# Fitting an antibody to a greasy patch among charges

A protein surface that mixes hydrophobic and charged side chains poses a double problem. Covering the greasy parts releases ordered water, but covering a charge carries a cost unless a polar partner replaces the water it loses. This antibody Fv faced such a surface on an alkyl sulfatase C-terminal domain-containing protein from a Euryarchaeota archaeon. All structures and changes in binding described here were predicted, not measured.

Target sequence: MEIGEELRRTIEKFVGEVNNNERVQKLIRKWSSVVNIWGRDIDEGYILEVQNGKVISVRKAASKDDATVKVIGDTATLIRMFNGKEKIAHLYLDGVIETYGSERDQIVLDAIARLLWS

Starting Fv: VH: QVQLQESGPGLVKPSETLSLTCTVSGYFNWEFQILGWIRQPPGKGLEWIGSITGFEDTYYNPSLKTRVTISVDTSKNQFSLKLSSVTAADTAVYYCARLRPGRRPEGRPRVSAIIIWGQGTMVTVSS VL: QSALTQPPSASGSPGQSVTISCTGTSSDIGGYDYVSWYQQHPGKAPKLMIYEVSKRPSGVPDRFSGSKSGNTASLTVSGLQAEDEADYYCSSDDDSSVLVFGGGTKLTVL

Predicted structure:
Amino acid sequence: MEIGEELRRTIEKFVGEVNNNERVQKLIRKWSSVVNIWGRDIDEGYILEVQNGKVISVRKAASKDDATVKVIGDTATLIRMFNGKEKIAHLYLDGVIETYGSERDQIVLDAIARLLWS
Amino acid sequence: QVQLQESGPGLVKPSETLSLTCTVSGYFNWEFQILGWIRQPPGKGLEWIGSITGFEDTYYNPSLKTRVTISVDTSKNQFSLKLSSVTAADTAVYYCARLRPGRRPEGRPRVSAIIIWGQGTMVTVSS
Amino acid sequence: QSALTQPPSASGSPGQSVTISCTGTSSDIGGYDYVSWYQQHPGKAPKLMIYEVSKRPSGVPDRFSGSKSGNTASLTVSGLQAEDEADYYCSSDDDSSVLVFGGGTKLTVL
């Protein structure tokens, strides 16, 4: 099984958890964003389109720059992160992942992770 | 969206300790912060002093390391600078700042940029 | 000293392009892609214009661009405007000093 397919499945599972968790939905109900989650080692990524707290679309990204808000890392790291196995702040401060665009979106993603996996 | 504001005495006597506080406001999470101090003597260039992370790791300019302490008080949304044994050479505008990380494959964390600057506060060291 | 070397001044007429150089060593500019550039108007705090060699933060006009070759980074300001008159500082992560700055370049718009 290719790691890119595992990333896709991980992201889809995460999206399902976000859309179906009442506490997450209350927290993020006014949040709208377009976020590219990009595996730099495989040059593949997925765009999450979020409208008013709901992830309404997950599509394959055309490139690293397909959205101005980006979370970039090695695919194995992104898989662990979106399965709740990594603390996002540690990955960010150590430069293991790179984030671009919006610190607000990064904070919202961290808050989602805390509600889902704490 | 994060805002930074320096505060502290504008006049410090030689040999005493310069003490500044930076208040962090806006929407933020302390664990994502890399916060630092930079200074600029009047009419001169910029000098990095040091930084502290949200996990309280500190990194100091080697030329100042023996005199510098940077600390955090998350209950007050503040971080601070103490610079001991000051002389006239320490007269400068002092800026607090938010830094962006670089990659750290080995050793200390790297810094890729200073992304937010405070407004600066002038500190004069004089008798 | 570990400071990066910049020319002390640069100038150009409105609409022209000006390039400011910043030279370091293999322990900073040459070794890593963590060059940043700051614009400082008199009495004001510096403002980030370019980071990671060539990236622009949101709100910085695309007439500001950055590059590097070997141990030398460059900031190019095209389409010069009066408000571009300011001091410009380069900066880089450095192996031993953690973070270093250039001495600054005063850009005059003629």
């Amino acid at each position: 099984m290719e790691i890119g397919e595992e990333l896709r499945r991980t992201i889809e599972k995460f999206v399902g958890e976000v859309n179906n968790n009442e506490r997450v939905q209350k927290l993020i109900r006014k949040w709208s964003s377009v976020v590219n989650i990009w595996g730099r080692d495989i040059d593949e990524g997925y765009i999450l389109e979020v409208q008013n707290g709901k992830v309404i679309s997950v599509r394959k990204a055309a490139s690293k720059d397909d959205a101005t808000v980006k979370v970039i890392g090695d695919t194995a790291t992104l898989i662990r992160m979106f399965n709740g196995k990594e603390k996002i702040a540690h990955l960010y401060l150590d430069g293991v992942i790179e984030t671009y665009g919006s610190e607000r979106d990064q904070i919202v993603l961290d808050a989602i992770a805390r509600l889902l996996w704490s | 969206q994060v805002q930074l504001q320096e505060s502290g005495p504008g006049l410090v006597k030689p040999s005493e300790t310069l003490s500044l506080t930076c208040t962090v406001s806006g929407y933020f999470n302390w664990e994502f912060q890399i916060l630092g101090w930079i200074r600029q003597p009047p009419g001169k260039g910029l000098e990095w002093i040091g930084s502290i992370t949200g996990f309280e790791d500190t990194y100091y300019n080697p030329s100042l390391k023996t005199r510098v302490t940077i600390s955090v008080d998350t209950s007050k949304n503040q971080f601070s600078l103490k610079l001991s044994s000051v002389t006239a050479a320490d007269t400068a505008v002092y800026y607090c700042a938010r830094l962006r990380p670089g990659r750290r494959p080995e050793g200390r964390p790297r810094v890729s940029a200073i992304i937010i600057w405070g407004q600066g506060t002038m500190v004069t060291v004089s008798s | 000293q570990s400071a990066l070397t910049q020319p002390p001044s640069a100038s150009g007429s409105p609409g022209q392009s000006v390039t400011i150089s910043c030279t370091g060593t293999s322990s900073d500019i040459g070794g890593y892609d963590y060059v940043s550039w700051y614009q400082q108007h008199p009495g004001k705090a510096p403002k980030l214009m370019i980071y990671e060699v060539s990236k622009r933060p949101s709100g910085v006009p695309d007439r500001f661009s950055g590059s590097k070759s070997g141990n030398t980074a460059s900031l190019t300001v095209s389409g010069l405007q009066a408000e571009d008159e300011a001091d410009y500082y380069c900066s880089s992560d450095d192996d031993s000093s953690v973070l270093v700055f250039g001495g600054g370049t005063k850009l005059t718009v003629l």

Binder residues carry H: for the heavy chain or L: for the light chain, numbered sequentially along each; target residues have no prefix. The site joined helical residues, including Y92, L93, D94, E103 and D110, to a strand bearing T99 and Y100. Each design was made from, and compared with, the best so far, called the reference.

## 1. H:T53→V

H:T53, in CDR-H2, only grazed L93. Upon its substitution by valine, the complex was predicted to form more readily, and this design became the reference.

Valine packed against L93. Trading a hydroxyl for a methyl probably suited the leucine's nonpolar surface. Nearby, H:E31 met A89 but lost its salt bridge to K87, while H:F55 left both K87 and A89.

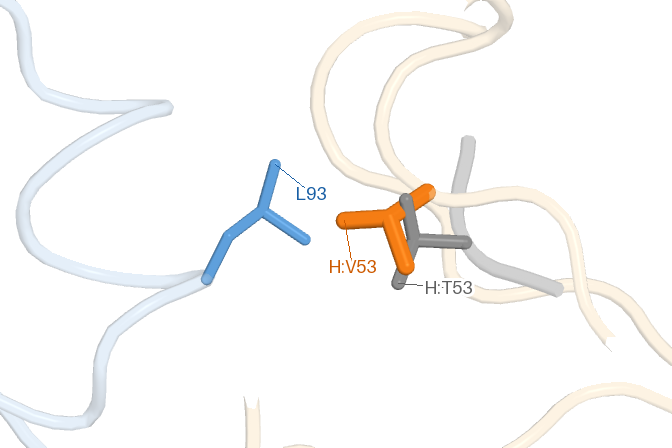
H:T53→V beside L93, with the old side chain gray, the new one orange and target residues blue. Each close-up shows one of several predicted models, with close polar atoms joined by dashes; only those that persist from model to model count as bonds in the text.

## 2. L:S96→R

L:S96, in CDR-L3, had no lasting contact with the target. Arginine here left predicted affinity about unchanged, and the reference stood.

The new side chain found no steady partner either, so its charge presumably had little to act on.

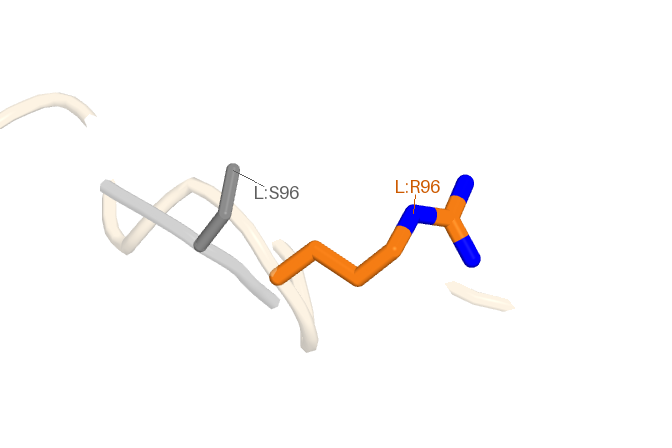
L:S96→R, with no target residue near enough to draw.

## 3. H:F32→Q

H:F32, in CDR-H1, lay against I88, A89, Y92 and D110. With glutamine there, the modelled interaction was favoured, and the substitution was carried forward.

Glutamine kept the A89 contact and hydrogen-bonded to D110, whose carboxylate probably preferred an amide to a phenyl ring. H:Y27 also gained packing and a hydrogen bond with D110, and the H:V2 backbone bonded to E103. Salt bridges from H:E31 to R114 and H:R98 to E103 were lost.

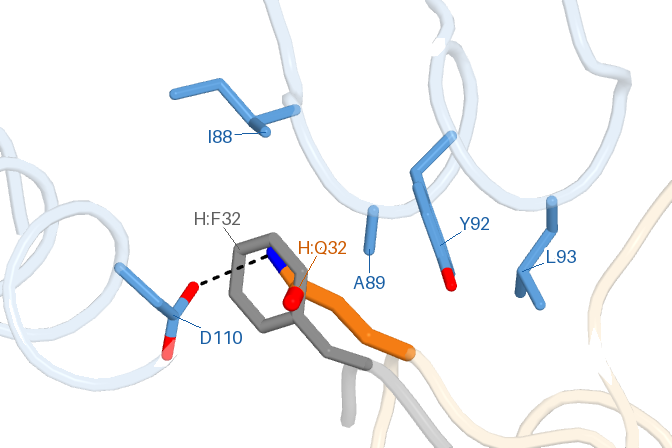
H:F32→Q among I88, A89, Y92, L93 and D110.

## 4. H:Q33→L

H:Q33, next along CDR-H1, brushed L93. After its substitution by leucine, predicted affinity was lower, and glutamine stayed.

Leucine came no closer to packing on L93. The salt bridges lost in design 3 returned, but H:Y27 released D110 and H:V2 lost its bond to E103, suggesting an unhelpful shift in how the loop sat.

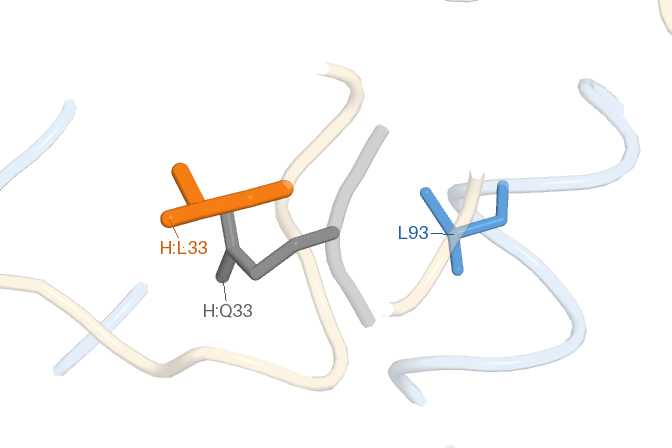
H:Q33→L near L93.

## 5. H:R100→M

H:R100, in CDR-H3, hydrogen-bonded to the T99 backbone and rested on Y100. The methionine variant's predicted affinity was far below that of the reference, and it was discarded.

No reliable bound structure emerged. Methionine is long and flexible, but presumably could not replace arginine's hydrogen bond to the strand.

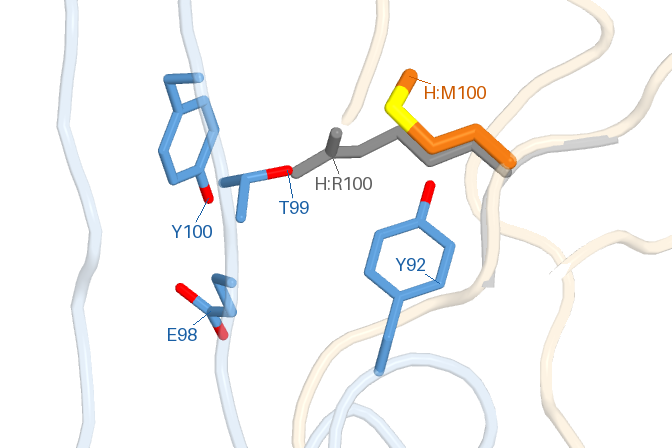
H:R100→M laid onto the earlier design's pose, with Y92, E98, T99 and Y100.

## 6. H:R100→S

The same arginine, with its contacts to T99 and Y100, was next exchanged for serine. The complex was predicted to form far less readily, so the reference held.

Again the binder's placement was uncertain. Serine can donate a hydrogen bond, but was probably too short to reach T99 or cover Y100.

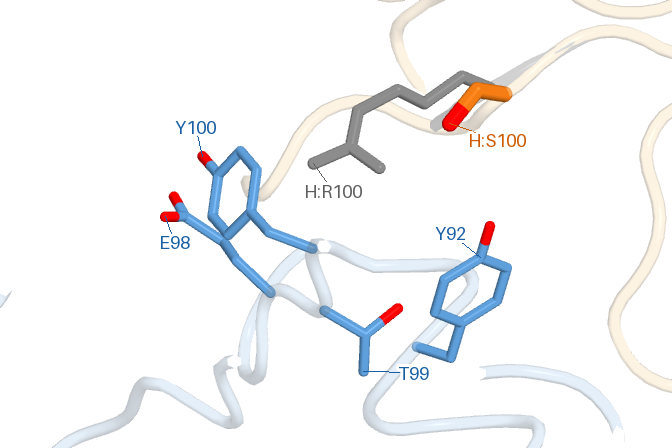
H:R100→S overlaid on the earlier pose, with Y92, E98, T99 and Y100.

## 7. H:G102→S and L:E52→I

H:G102, in CDR-H3, skimmed L93, D94 and G95, while L:E52, in CDR-L2, packed on Y100 and hydrogen-bonded to it. Together, the serine and isoleucine substitutions lowered predicted affinity, and neither was kept.

Serine merely brushed D94 and G95. Isoleucine scarcely met Y100, and L:K55 lost its own hydrogen bond to that tyrosine. Losing these polar partners was a plausible cause, though the substitutions were not tested separately.

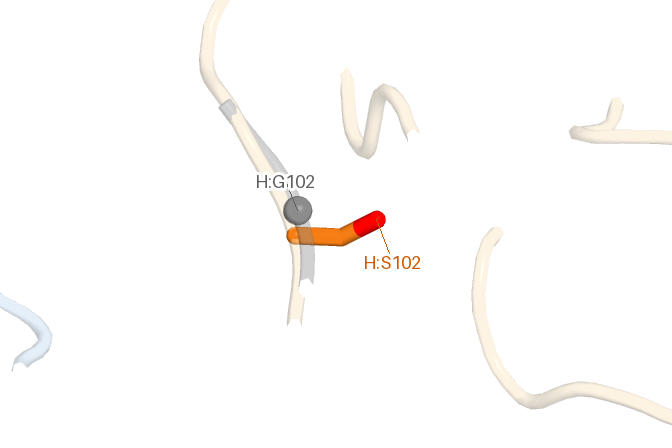
H:G102→S, with no target residue close enough to show.

## 8. H:P109→S

H:P109, in CDR-H3, lay at the fringe of L93. With serine there, the computed interaction was essentially unaffected, and the reference remained.

Serine made similarly faint contact. H:R104 lost its salt bridge, packing and backbone hydrogen bond with D94; the contacts did not explain why this cost so little.

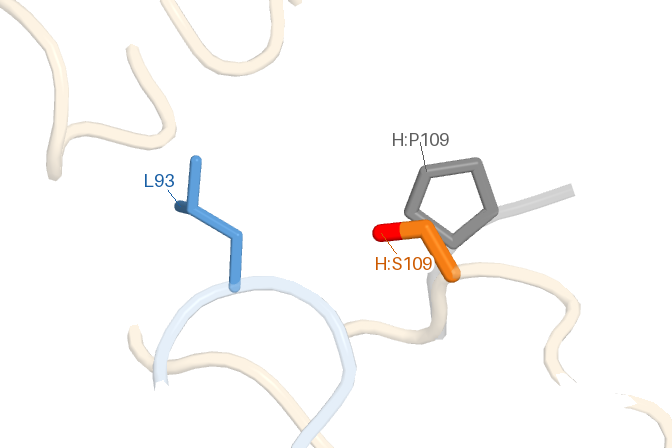
H:P109→S near L93.

## 9. H:R100→I

Isoleucine took its turn in place of the arginine that engaged T99 and Y100. After this substitution, predicted affinity was much lower, and arginine was retained.

The complex could not be modelled with confidence. Taken with methionine and serine, this suggested that the position needed reach and hydrogen-bond donors together, perhaps with positive charge as well.

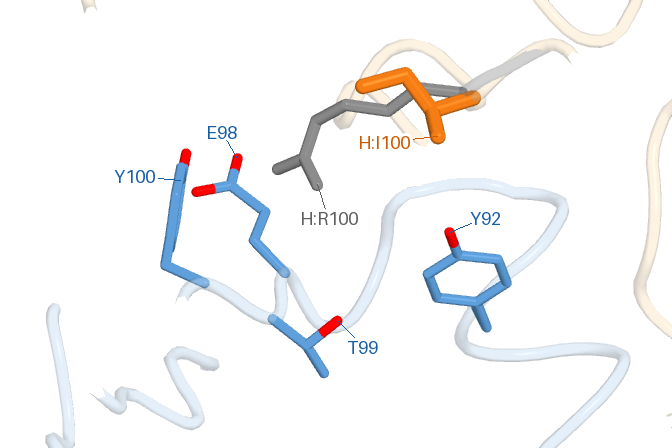
H:R100→I placed on the earlier pose, with Y92, E98, T99 and Y100.

## 10. H:Y27→V and H:R104→I

H:Y27, in CDR-H1, covered I107, D110 and A111 and hydrogen-bonded to D110 and R114. H:R104, in CDR-H3, held D94 through packing, a salt bridge and a backbone hydrogen bond. With valine and isoleucine in their places, modelled affinity fell far below the reference's, and the pair was dropped.

No dependable pose was found. Both substitutions removed long, polar side chains from beside acidic residues, and the blame could not be divided.

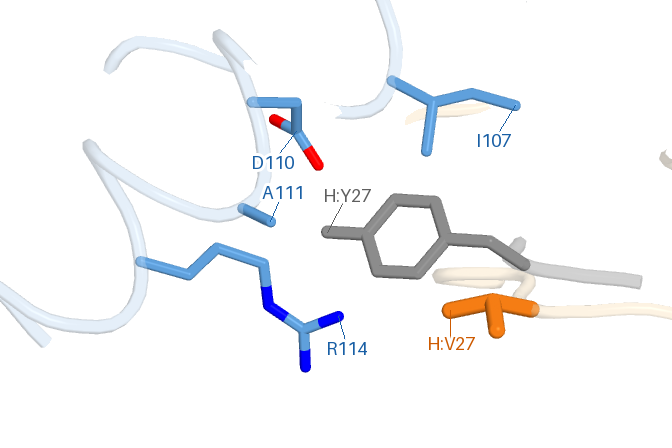
H:Y27→V superimposed on the earlier pose, with I107, D110, A111 and R114.

## 11. H:P109→H

The proline that grazed L93 was now exchanged for histidine. The complex was predicted to form more readily, making this design the reference.

Histidine hydrogen-bonded to D94, although H:Y27 stopped packing on D110. The imidazole apparently offered a polar group at a distance that serine could not span.

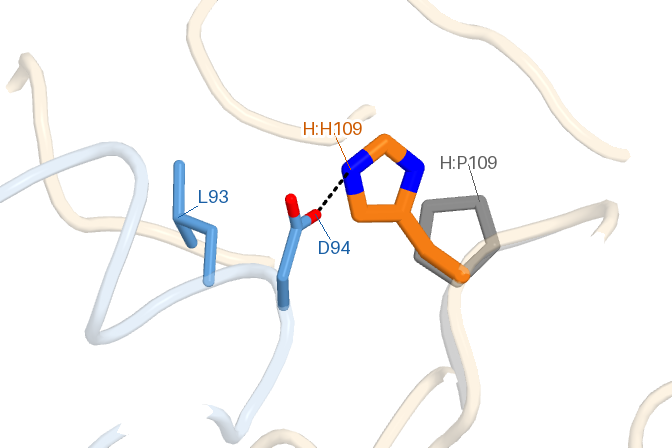
H:P109→H with L93 and D94.

## 12. H:G54→F and H:R98→D

H:G54, in CDR-H2, made glancing contact with L93, as did H:R98, in CDR-H3, with E103. Phenylalanine and aspartate together sharply lowered predicted affinity, and both were rejected.

With no trustworthy pose, the cause stayed open. A bulky ring might have crowded the helix, or the new carboxylate might have repelled E103.

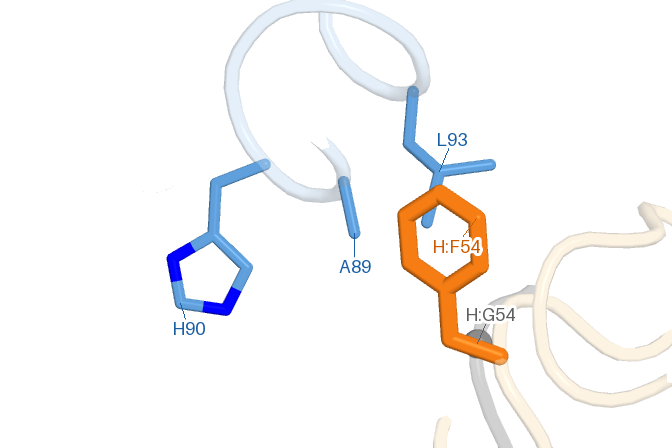
H:G54→F set onto the earlier pose, with A89, H90 and L93.

## 13. H:Q32→F

H:Q32 packed on A89 and hydrogen-bonded to D110. With the original phenylalanine restored, the modelled interaction was disfavoured, so glutamine stayed.

The ring again covered I88, A89, Y92 and D110 but offered no hydrogen bond, and H:R104 lost its packing and salt bridge with D94. As in design 3, pairing with the aspartate seemed worth more than broader packing.

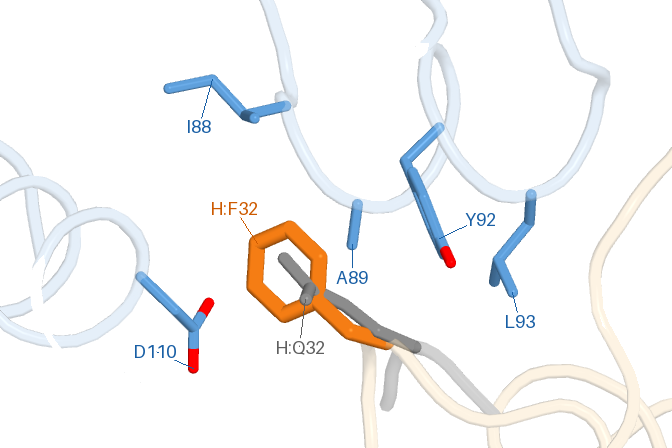
H:Q32→F among I88, A89, Y92, L93 and D110.

## 14. H:Y27→M

In this reference, H:Y27 rested on I107 and hydrogen-bonded to D110. After substitution by methionine, predicted affinity was far lower, and tyrosine was kept.

Methionine made no stable contact. H:V2 lost E103 and H:N29 left R114, while H:R98 regained its E103 salt bridge and H:R103 met R40. Tyrosine's rigid ring and hydroxyl probably anchored this end of the interface, which would also fit design 10.

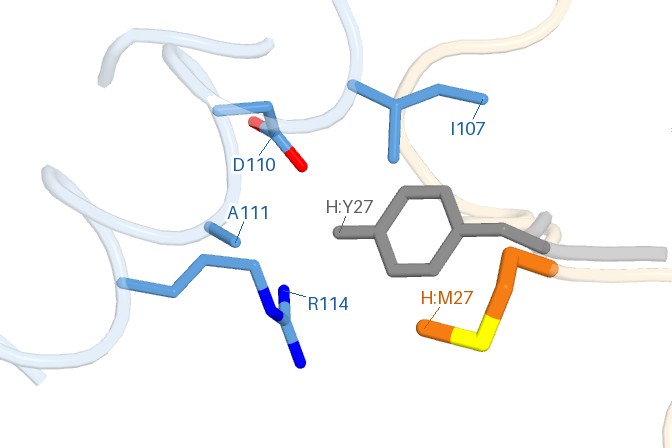
H:Y27→M with I107, D110, A111 and R114.

## 15. H:H109→F

H:H109 formed a hydrogen bond with D94. The phenylalanine variant's computed affinity was lower than that of the reference, which stayed in place.

Phenylalanine found no steady partner, and the H:R98–E103 and H:R103–R40 contacts that appeared did not compensate. Histidine's advantage therefore seemed to lie in its polar nitrogens rather than in ring bulk.

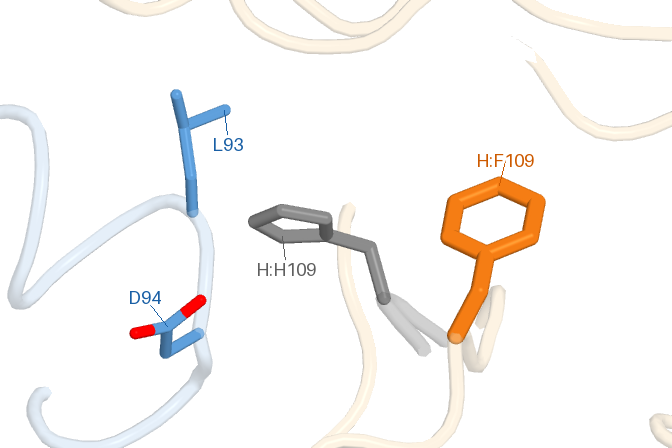
H:H109→F with L93 and D94.

## 16. H:P105→R and L:K55→M

H:P105, in CDR-H3, had no persistent target contact, and L:K55, in CDR-L2, packed on Y100. Upon substitution by arginine and methionine, the complex was predicted to form more readily, and both entered the reference.

Arginine stayed free of steady contacts, and methionine packed on Y100 as lysine had, so the contacts left the gain unexplained. An uncharged neighbour might have suited Y100, or the loop might have benefited from losing proline; neither substitution was tested alone.

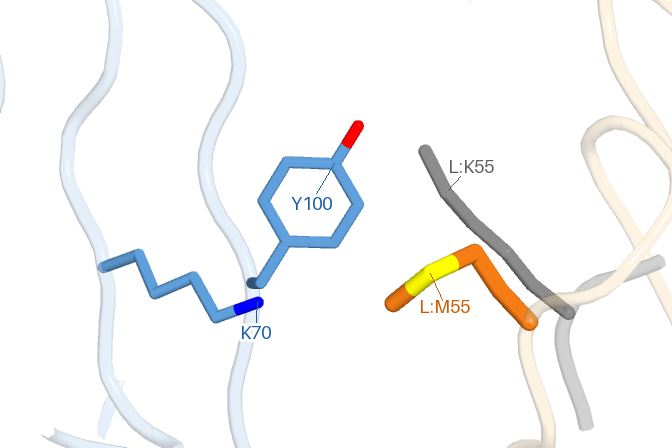
L:K55→M with K70 and Y100.

## 17. H:E31→Y

H:E31, in CDR-H1, lay loosely beside A89 and L93. Tyrosine here lowered predicted affinity, and glutamate was retained.

The ring only brushed A89, L93 and R114, while H:N29 gained a hydrogen bond to R114. These contacts gave no clear reason for the decline.

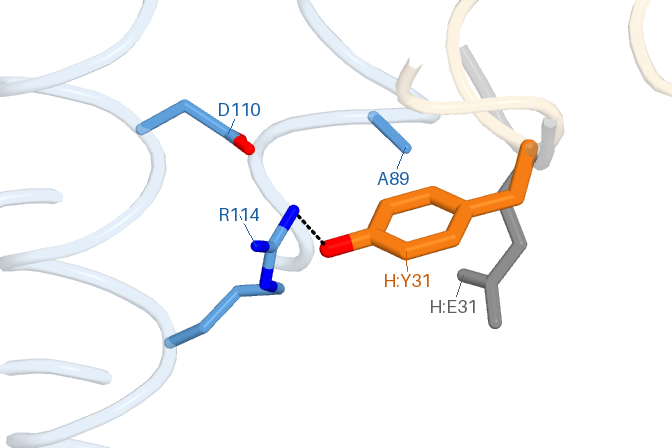
H:E31→Y with A89, D110 and R114.

## What the predictions favoured

Design 16 was the best overall, carrying H:T53→V, H:F32→Q, H:P105→R, H:P109→H and L:K55→M. Its interface was modelled confidently, and its predicted binding was far better than that of the starting Fv.

Final Fv: VH: QVQLQESGPGLVKPSETLSLTCTVSGYFNWEQQILGWIRQPPGKGLEWIGSIVGFEDTYYNPSLKTRVTISVDTSKNQFSLKLSSVTAADTAVYYCARLRPGRRREGRHRVSAIIIWGQGTMVTVSS VL: QSALTQPPSASGSPGQSVTISCTGTSSDIGGYDYVSWYQQHPGKAPKLMIYEVSMRPSGVPDRFSGSKSGNTASLTVSGLQAEDEADYYCSSDDDSSVLVFGGGTKLTVL

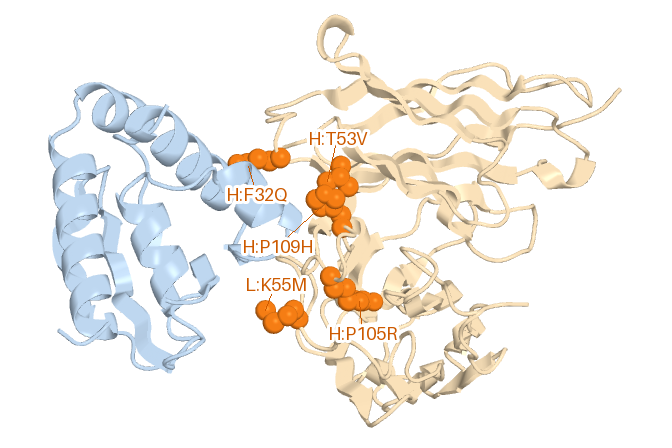
The whole final complex, with the target pale blue, the binder pale orange and side chains that differ from the start as orange spheres.

The predictions favoured nonpolar packing around L93, supplied by H:I34, H:V53 and H:P101, and hydrogen-bonding partners for the acidic residues. D110 was served by the hydroxyl of H:Y27, whose ring covered I107, and the amides of H:N29 and H:Q32. D94 paired with H:R104 and H:H109, and E103 with H:R98 and the H:V2 backbone. On the strand, H:R100 bonded to the T99 backbone and joined L:Y51, L:E52 and L:M55 around Y100.

The substitutions most clearly to avoid were those removing H:R100 or H:Y27. Phenylalanine in place of the polar H:Q32 or H:H109 was also disfavoured, as were leucine at H:33 and tyrosine at H:31, which added no real packing. In these models, the target wanted hydrophobic side chains that actually met its greasy patch, and polar ones long enough to reach its carboxylates and backbone.